# Substitutions in a minibinder against calmodulin-lysine N-methyltransferase

Target, a calmodulin-lysine N-methyltransferase from Gammaproteobacteria: MPGYQIRETRHAIGGHVYRLRVLSDTQQFADPDGHSARIGISSAQWSLFGQVWPASRLLAQAMQRFDIEGKRMLELGCGIGLASLVLQQRGAHIVASDAHPLTEVFLAYNAALNSLPALRYRELRWDTPLPALGRFDAIIASDVLYERGHAELLAAVVERHALPEAEVVVTDPGRGNSARFSKLLESQGFEVRQEHCPMNDGDEPPHRGRLLHYRRGNRP

Starting minibinder, 64 residues: SRDKEIALKAMEYYINKLLSEGFAKVLAAPIIFNPDGETFTVNIFVVDKDGKEYFYPFKEKLNR

Structure prediction before any mutation:
């Protein structure tokens, strides 16, 4: 196995600076055994692990202000896990999840770098039910709607793991797949609010992402 | 447990291997027991003499 070069990045969220070790190499990783297809993620998503993406920063900023009181929370496709680390710092009941083989070890390393307790973590394949994980008051995800097939997979995960009264928060870089996901969640009884989120804090180049907030509190 | 002993020996081996290859320091070496129940990964974070940081995952079998 060849080594991976890593580097420290710093991310200011809510007046706190998070130190994250990320992969410094932008080269895609080979996936010769077809692991990404078996776990329901694209080969591009597999190859891009180890970065903090603009939509991930947007989600982390939203999680700094999110009402966490009394809620069990799940992050889907957490990657390096910046949003989960913000929630951990705030004392939230957050469970981070991903299917990438490097996620757990980088989450643990990065939590320790920021003097945080180890994150609750579950390996979660979107095409494979995990009933023992249970249901959540809030489900969050960033940049998980890369491919058209992801909307259906993620909507099924929400159906299995959201409580009858639940929130879902998704950040997205403005690709067209969010409309399909919104229709699927509306069919599950969620109402959607969208907002365009320019990044005008000066932390990164301008970002034209979206924050999609889904709420369900009605009984059928 | 026997699985823990196997993994700790592998960790020691890979730490020594990387240091003998010229890395200056091991920063961390967490072990993950993989979901297949048959393998584990020794995950080594190292820094070289120039201060550049590297990550090496070494997957091994549990030979019970």
């Amino acid at each position: 196995m060849p080594g991976y070069q890593i580097r420290e990045t710093r991310h200011a969220i809510g007046g706190h600076v998070y130190r994250l070790r990320v992969l410094s190499d932008t080269q895609q990783f080979a996936d010769p055994d077809g692991h990404s297809a078996r776990i329901g993620i694209s080969s591009a998503q597999w190859s891009l692990f180890g970065q903090v993406w603009p939509a991930s920063r947007l989600l982390a900023q939203a999680m700094q202000r999110f009402d966490i009181e009394g809620k069990r929370m799940l992050e889907l496709g957490c990657g390096i896990g910046l949003a989960s680390l913000v929630l951990q710092q705030r004392g939230a009941h957050i469970v981070a999840s991903d299917a990438h083989p490097l996620t757990e070890v980088f989450l643990a390393y990065n939590a320790a770098l920021n003097s945080l307790p180890a994150l609750r973590y579950r390996e979660l394949r979107w095409d494979t039910p995990l009933p023992a994980l249970g249901r959540f008051d809030a489900i969050i995800a960033s940049d998980v709607l890369y491919e058209r097939g992801h909307a259906e997979l993620l909507a099924a995960v929400v159906e299995r793991h959201a409580l009858p009264e639940a929130e879902v928060v998704v950040t997205d870089p403005g690709r067209g797949n969010s409309a399909r996901f919104s229709k699927l969640l509306e069919s599950q009884g969620f109402e959607v609010r969208q907002e365009h989120c320019p990044m005008n804090d000066g932390d990164e180049p301008p970002h034209r992402g979206r924050l999609l907030h889904y709420r369900r509190g009605n009984r059928p | 447990s026997r699985d823990k002993e196997i993994a700790l020996k592998a960790m020691e081996y890979y730490i020594n291997k990387l240091l003998s290859e010229g890395f200056a320091k091991v920063l961390a070496a967490p072990i993950i027991f993989n979901p297949d129940g048959e393998t584990f990964t020794v995950n080594i974070f190292v820094v070289d003499k120039d201060g550049k940081e590297y990550f090496y995952p070494f997957k091994e079998k549990l030979n019970r």

The target site combines an exposed strand (Tyr4, Gln5, Ile6) with a largely hydrophobic helix face (Leu102, Val105, Phe106, Ala108, Tyr109), bordered by Arg21, Glu104 and Glu123. The binder's third strand pairs with the target strand, while its first two strands lie against the helix.

All structures and effects described here are computed, and none has been confirmed by experiment. Each round modifies the template, meaning the best design so far, and is compared with it.

## 1. P30Y

Binder Pro30, in the first strand, rests against target Val105. Replacing it with tyrosine is predicted to boost binding greatly, and P30Y enters the template.

Tyr30 keeps the Val105 contact and extends to target Ala108 and Tyr109, although binder Ile32 loses touch with Val105. The larger ring probably helps by covering more of the helix, and removing proline may also suit the strand.

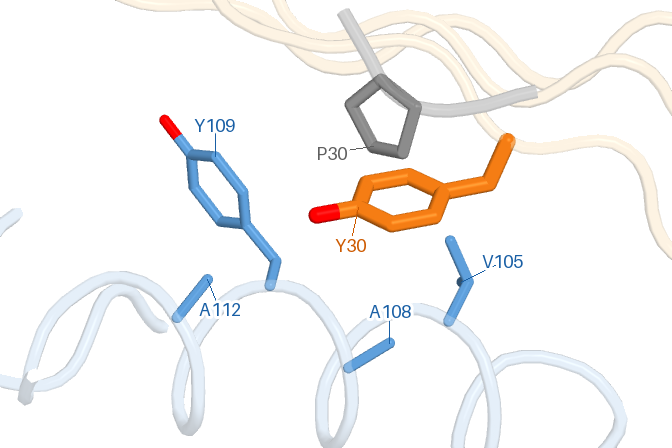
P30Y beside target Val105, Ala108, Tyr109 and Ala112, with the old side chain gray, the new one orange and target residues blue. Each close-up shows one of several predicted models, with close polar atoms joined by dashes; the discussion ignores those that don't recur across predictions.

## 2. F45N

In the second strand, binder Phe45 touches target Ile6, Val105, Phe106 and Tyr109. Asparagine here sharply diminishes predicted binding, so Phe45 stays.

The variant cannot be placed on the target reliably, leaving its contacts unknown. A small polar amide is presumably a poor replacement for a ring that bridges hydrophobic parts of the strand and helix.

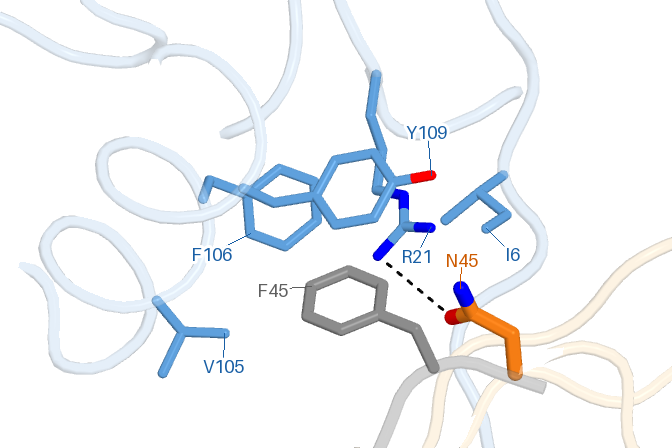
F45N with target Ile6, Arg21, Val105, Phe106 and Tyr109.

## 3. F55H

Binder Phe55, in the third strand, shares a backbone hydrogen bond with target Tyr4 and nestles among Tyr4, Leu102, Val105 and Phe106. Histidine is expected to diminish binding and is not kept.

His55 preserves the hydrogen bond but packs only against Phe106. Its polar ring may be costly to bury in these nonpolar surroundings.

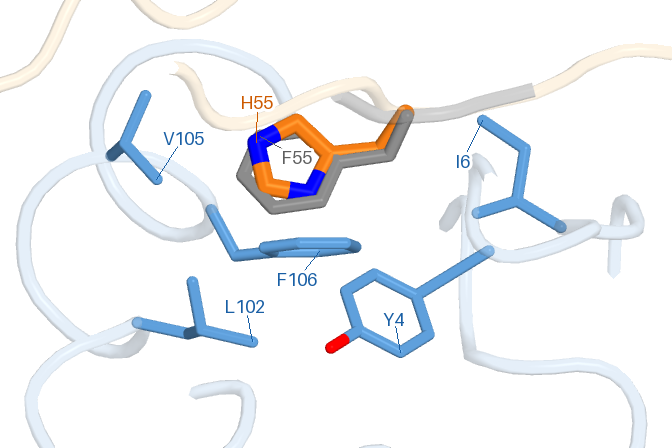
F55H among target Tyr4, Ile6, Leu102, Val105 and Phe106.

## 4. F55L

The same Phe55, between target Tyr4 and the helix, now becomes leucine. The result is a predicted boost in binding, and Leu55 joins the template.

Like histidine, leucine keeps the backbone bond to Tyr4 and packs only against Phe106, which binder Phe45 no longer touches. Contacts alone therefore do not explain the gain. Leucine may fit more easily than phenylalanine while avoiding the polarity of histidine.

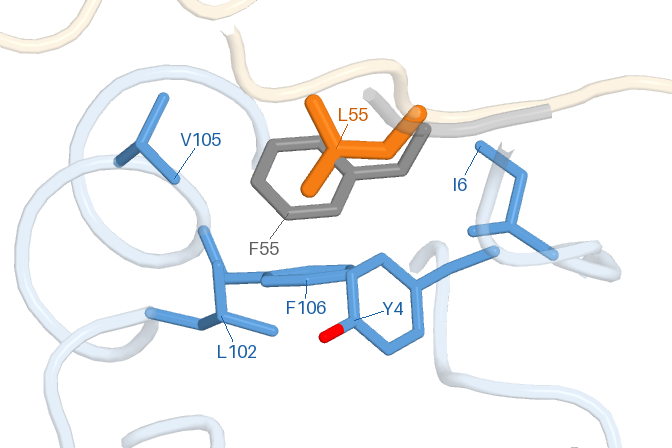
F55L among target Tyr4, Ile6, Leu102, Val105 and Phe106.

## 5. K52N

Binder Lys52, in the third strand, only grazes target Gln5. With asparagine, predicted binding is essentially unchanged, and the template keeps lysine.

Asn52 is just as marginal a neighbor of Gln5, suggesting that neither side chain contributes much.

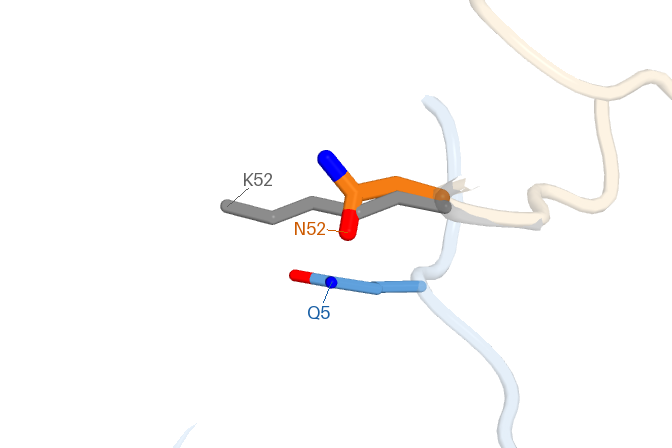
K52N near target Gln5.

## 6. A28V

Binder Ala28, in the first strand, lies against target Tyr109. Valine leaves modelled binding about level and is not adopted.

Val28 meets the same tyrosine and gains no other partner. The extra bulk appears to be tolerated without benefit.

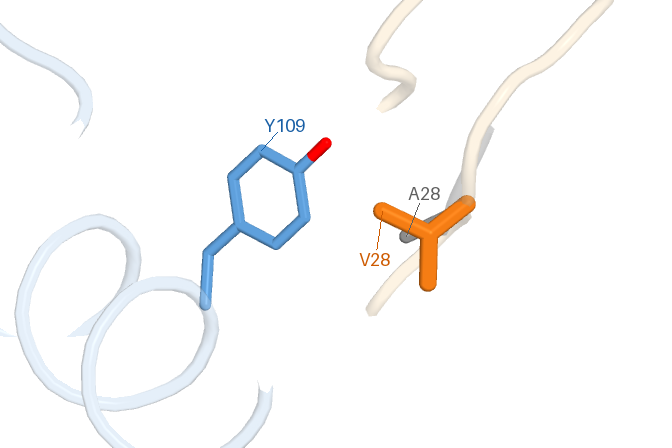
A28V beside target Tyr109.

## 7. Y30L, F45A and L55F

Binder Tyr30 covers target Val105, Ala108 and Tyr109, Phe45 spans Ile6, Val105 and Tyr109, and Leu55 meets Phe106 and bonds to the Tyr4 backbone. Together, the three substitutions are predicted to diminish binding greatly, and the template stands.

No dependable binding arrangement emerges. Losing the Phe45 ring is a plausible cause, given round 2, but this variant cannot separate it from the other changes.

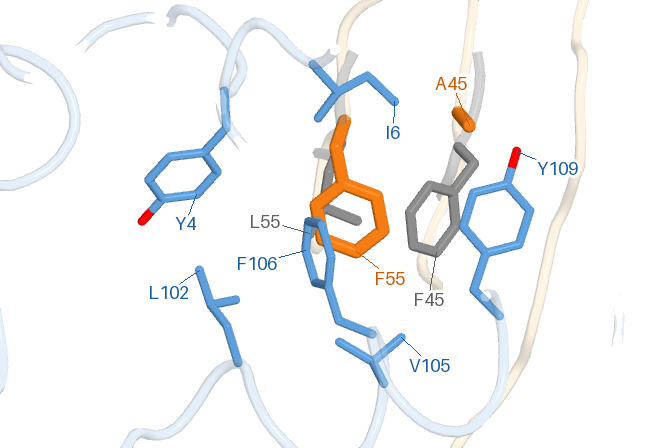
L55F and F45A with target Tyr4, Ile6, Leu102, Val105, Phe106 and Tyr109.

## 8. F45M

Methionine replaces binder Phe45, which contacts target Ile6, Val105 and Tyr109. Computed binding diminishes steeply, and the substitution is dropped.

Met45 reaches Ile6 and Tyr109 but misses Val105. Hydrophobicity alone seems insufficient, perhaps because a flexible chain fills this space less well than a flat ring.

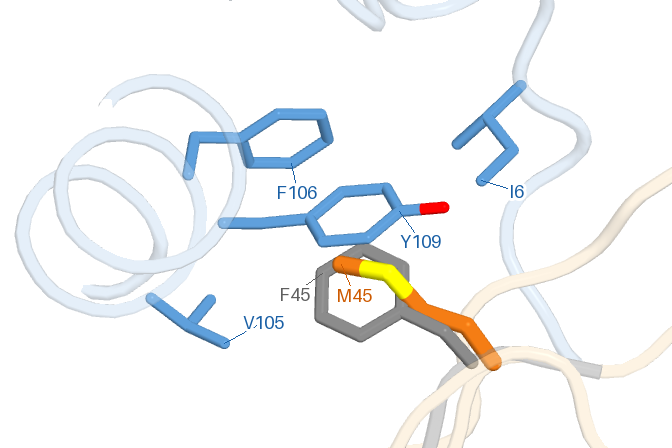
F45M with target Ile6, Val105, Phe106 and Tyr109.

## 9. I32V

Binder Ile32, in the first strand, leans on target Glu104. Shortening it to valine is predicted to diminish binding, so isoleucine remains.

Val32 hardly reaches Glu104. The extra carbon of isoleucine likely maintains packing at this edge of the helix.

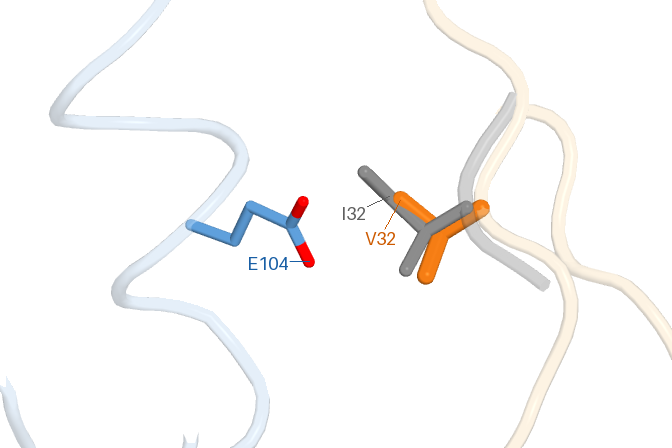
I32V beside target Glu104.

## 10. M11Q

Met11 sits in the binder's helix and has no consistent contact with the target. Glutamine boosts predicted binding, and M11Q is carried forward.

Gln11 also lacks a consistent target partner, so the contacts offer no explanation. An indirect effect on the binder's fold is possible.

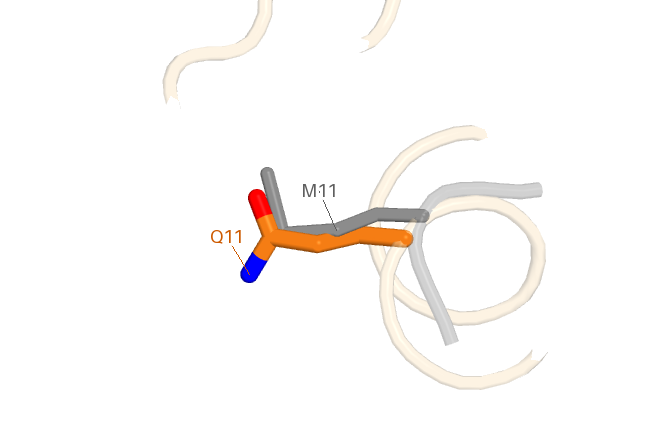
M11Q, with no target residue close enough to be drawn.

## 11. Y30I, K52S and L55V

Binder Tyr30 lies over target Val105, Ala108 and Tyr109, Lys52 brushes Gln5, and Leu55 touches Phe106 while pairing with Tyr4. This combination is expected to diminish binding, and none of it is retained.

Ile30 keeps the same partners, Ser52 stays peripheral, and Val55 adds packing against Tyr4. The loss is not evident from these contacts. The beta-branched side chains may fit less closely, though no single substitution can be blamed.

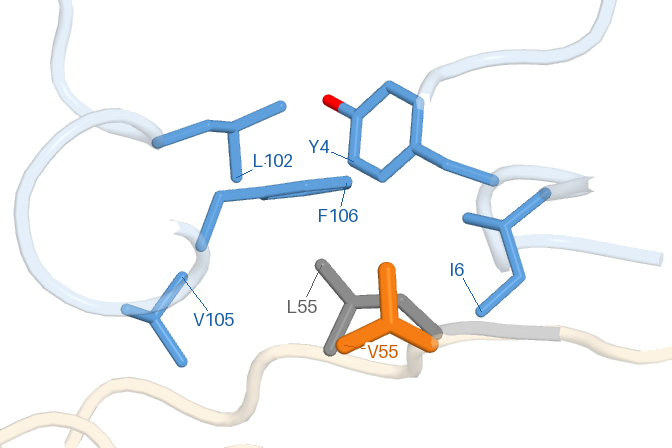
L55V with target Tyr4, Ile6, Leu102, Val105 and Phe106.

## 12. Y30V, I32F and L55V

Binder Tyr30 and Leu55 start with the same contacts as in the previous round, and Ile32 touches target Glu104 and Val105 in the current template. Predicted binding is greatly diminished by the three substitutions, which are discarded.

Val30 holds Val105 but loses Ala108 and Tyr109. Phe32 keeps the partners of isoleucine, and Val55 again adds packing against Tyr4. Reduced helix coverage at position 30 may contribute, but its effect is not isolated.

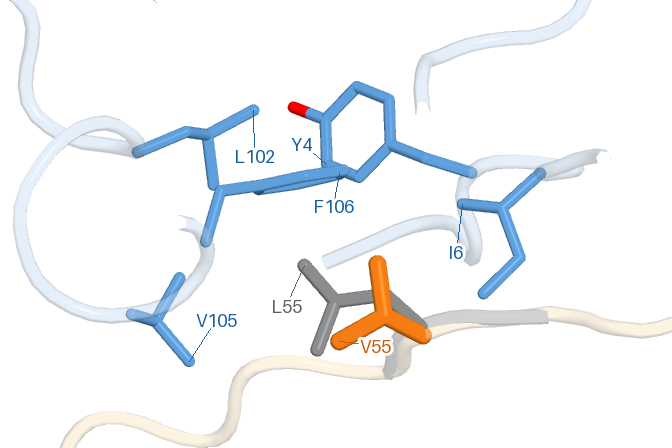
L55V, one of this round's substitutions, with target Tyr4, Ile6, Leu102, Val105 and Phe106.

## 13. F45I

Binder Phe45, bridging target Ile6, Val105 and Tyr109, becomes isoleucine. The change diminishes modelled binding, and the template keeps phenylalanine.

Ile45 retains only Tyr109. Elsewhere, binder Leu55 gains target Val105, and binder Tyr54 loses target Tyr4. Isoleucine seems too short to link strand and helix, although the new Leu55 contact may soften the loss.

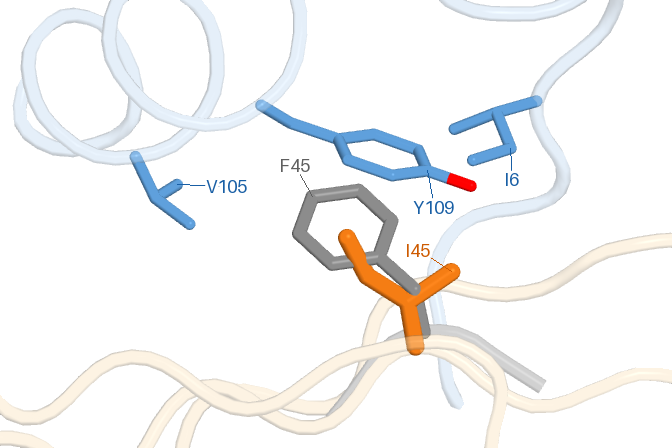
F45I with target Ile6, Val105 and Tyr109.

## 14. E53D

In the third strand, binder Glu53 forms a backbone hydrogen bond with target Ile6 and a salt bridge with Arg21, and packs against both. Aspartate is predicted to diminish binding severely, so Glu53 stays.

Asp53 preserves the hydrogen bond, the salt bridge and the Ile6 contact, but no longer packs against Arg21. Binder Tyr54 also loses target Tyr4. The length of glutamate appears to matter, since keeping the charge is not enough.

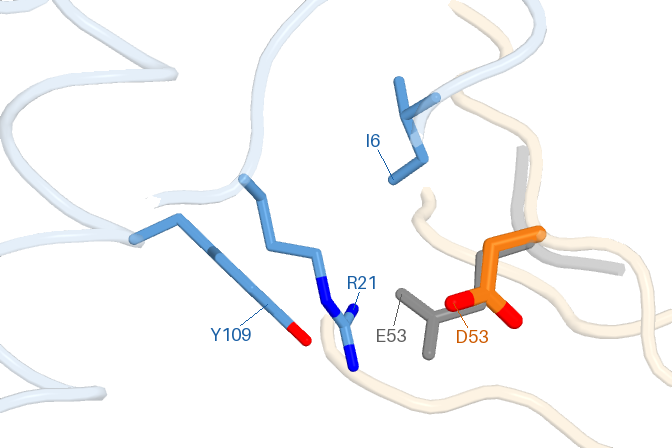
E53D with target Ile6, Arg21 and Tyr109.

## 15. E21D, P35N and K52N

Glu21, in the binder's helix, has no lasting target contact. Binder Pro35, in a loop, skims target Glu123, and Lys52 grazes Gln5. The substitutions together boost predicted binding, and all three enter the template.

Asn35 forms a hydrogen bond to Glu123, while Asp21 and Asn52 gain no contacts. An amide donating to a carboxylate is the likeliest explanation, especially as K52N alone is neutral in round 5, but P35N is not tested separately.

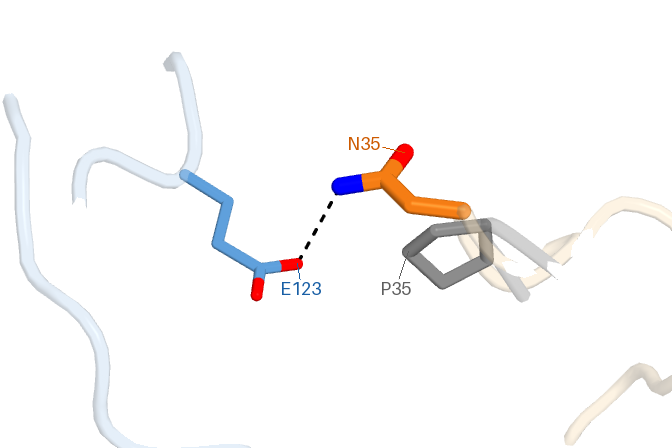
P35N beside target Glu123.

## 16. A29R

Binder Ala29, in the first strand, makes no persistent contact with the target. Predicted binding holds roughly steady with arginine, and the template keeps alanine.

Arg29 finds no stable partner either. Side chains alternate sides along a strand, so this one probably points away from the face that residues 28 and 30 present to the target.

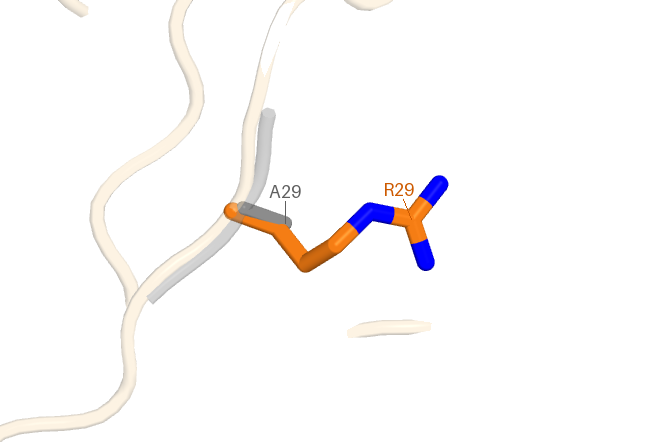
A29R, with no target residue near enough to be drawn.

## Final design

The best design overall: SRDKEIALKAQEYYINKLLSDGFAKVLAAYIIFNNDGETFTVNIFVVDKDGNEYLYPFKEKLNR

It carries M11Q, E21D, P30Y, P35N, K52N and F55L. Its interface is modelled with confidence, and its predicted binding is far stronger than that of the starting design.

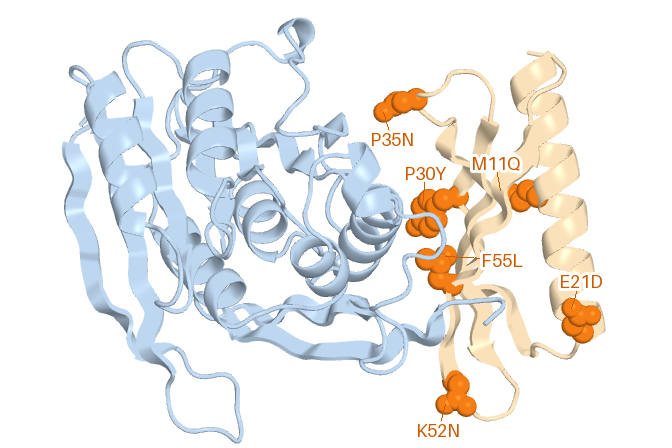
The final complex, with the target pale blue, the binder pale orange and side chains that differ from the start as orange spheres.

## What this target wants from a binder

The predictions favor a sheet that pairs with the backbone of target Tyr4 and Ile6, through binder positions 55 and 53, and covers the adjacent helix with hydrophobic side chains. Aromatic rings do best at two binder positions: Tyr30 over target Val105, Ala108 and Tyr109, and Phe45 between Ile6 and the helix. At position 55, leucine against target Phe106 is preferred to phenylalanine or histidine.

Around this core, the predictions favor binder Glu53 for its reach along target Arg21 and Ile32 for packing against Glu104. More tentatively, they favor a hydrogen bond donor at 35 facing target Glu123. Binder Gln11 helps for reasons the contacts do not reveal, while the single substitutions at 28, 29 and 52 make little difference.

The changes to avoid, by these predictions, are replacing Phe45 with a nonaromatic residue, placing polar histidine at 55, and shortening Glu53 or Ile32. Aliphatic residues at 30 and valine at 55 also look unfavorable, though they appear only in combinations.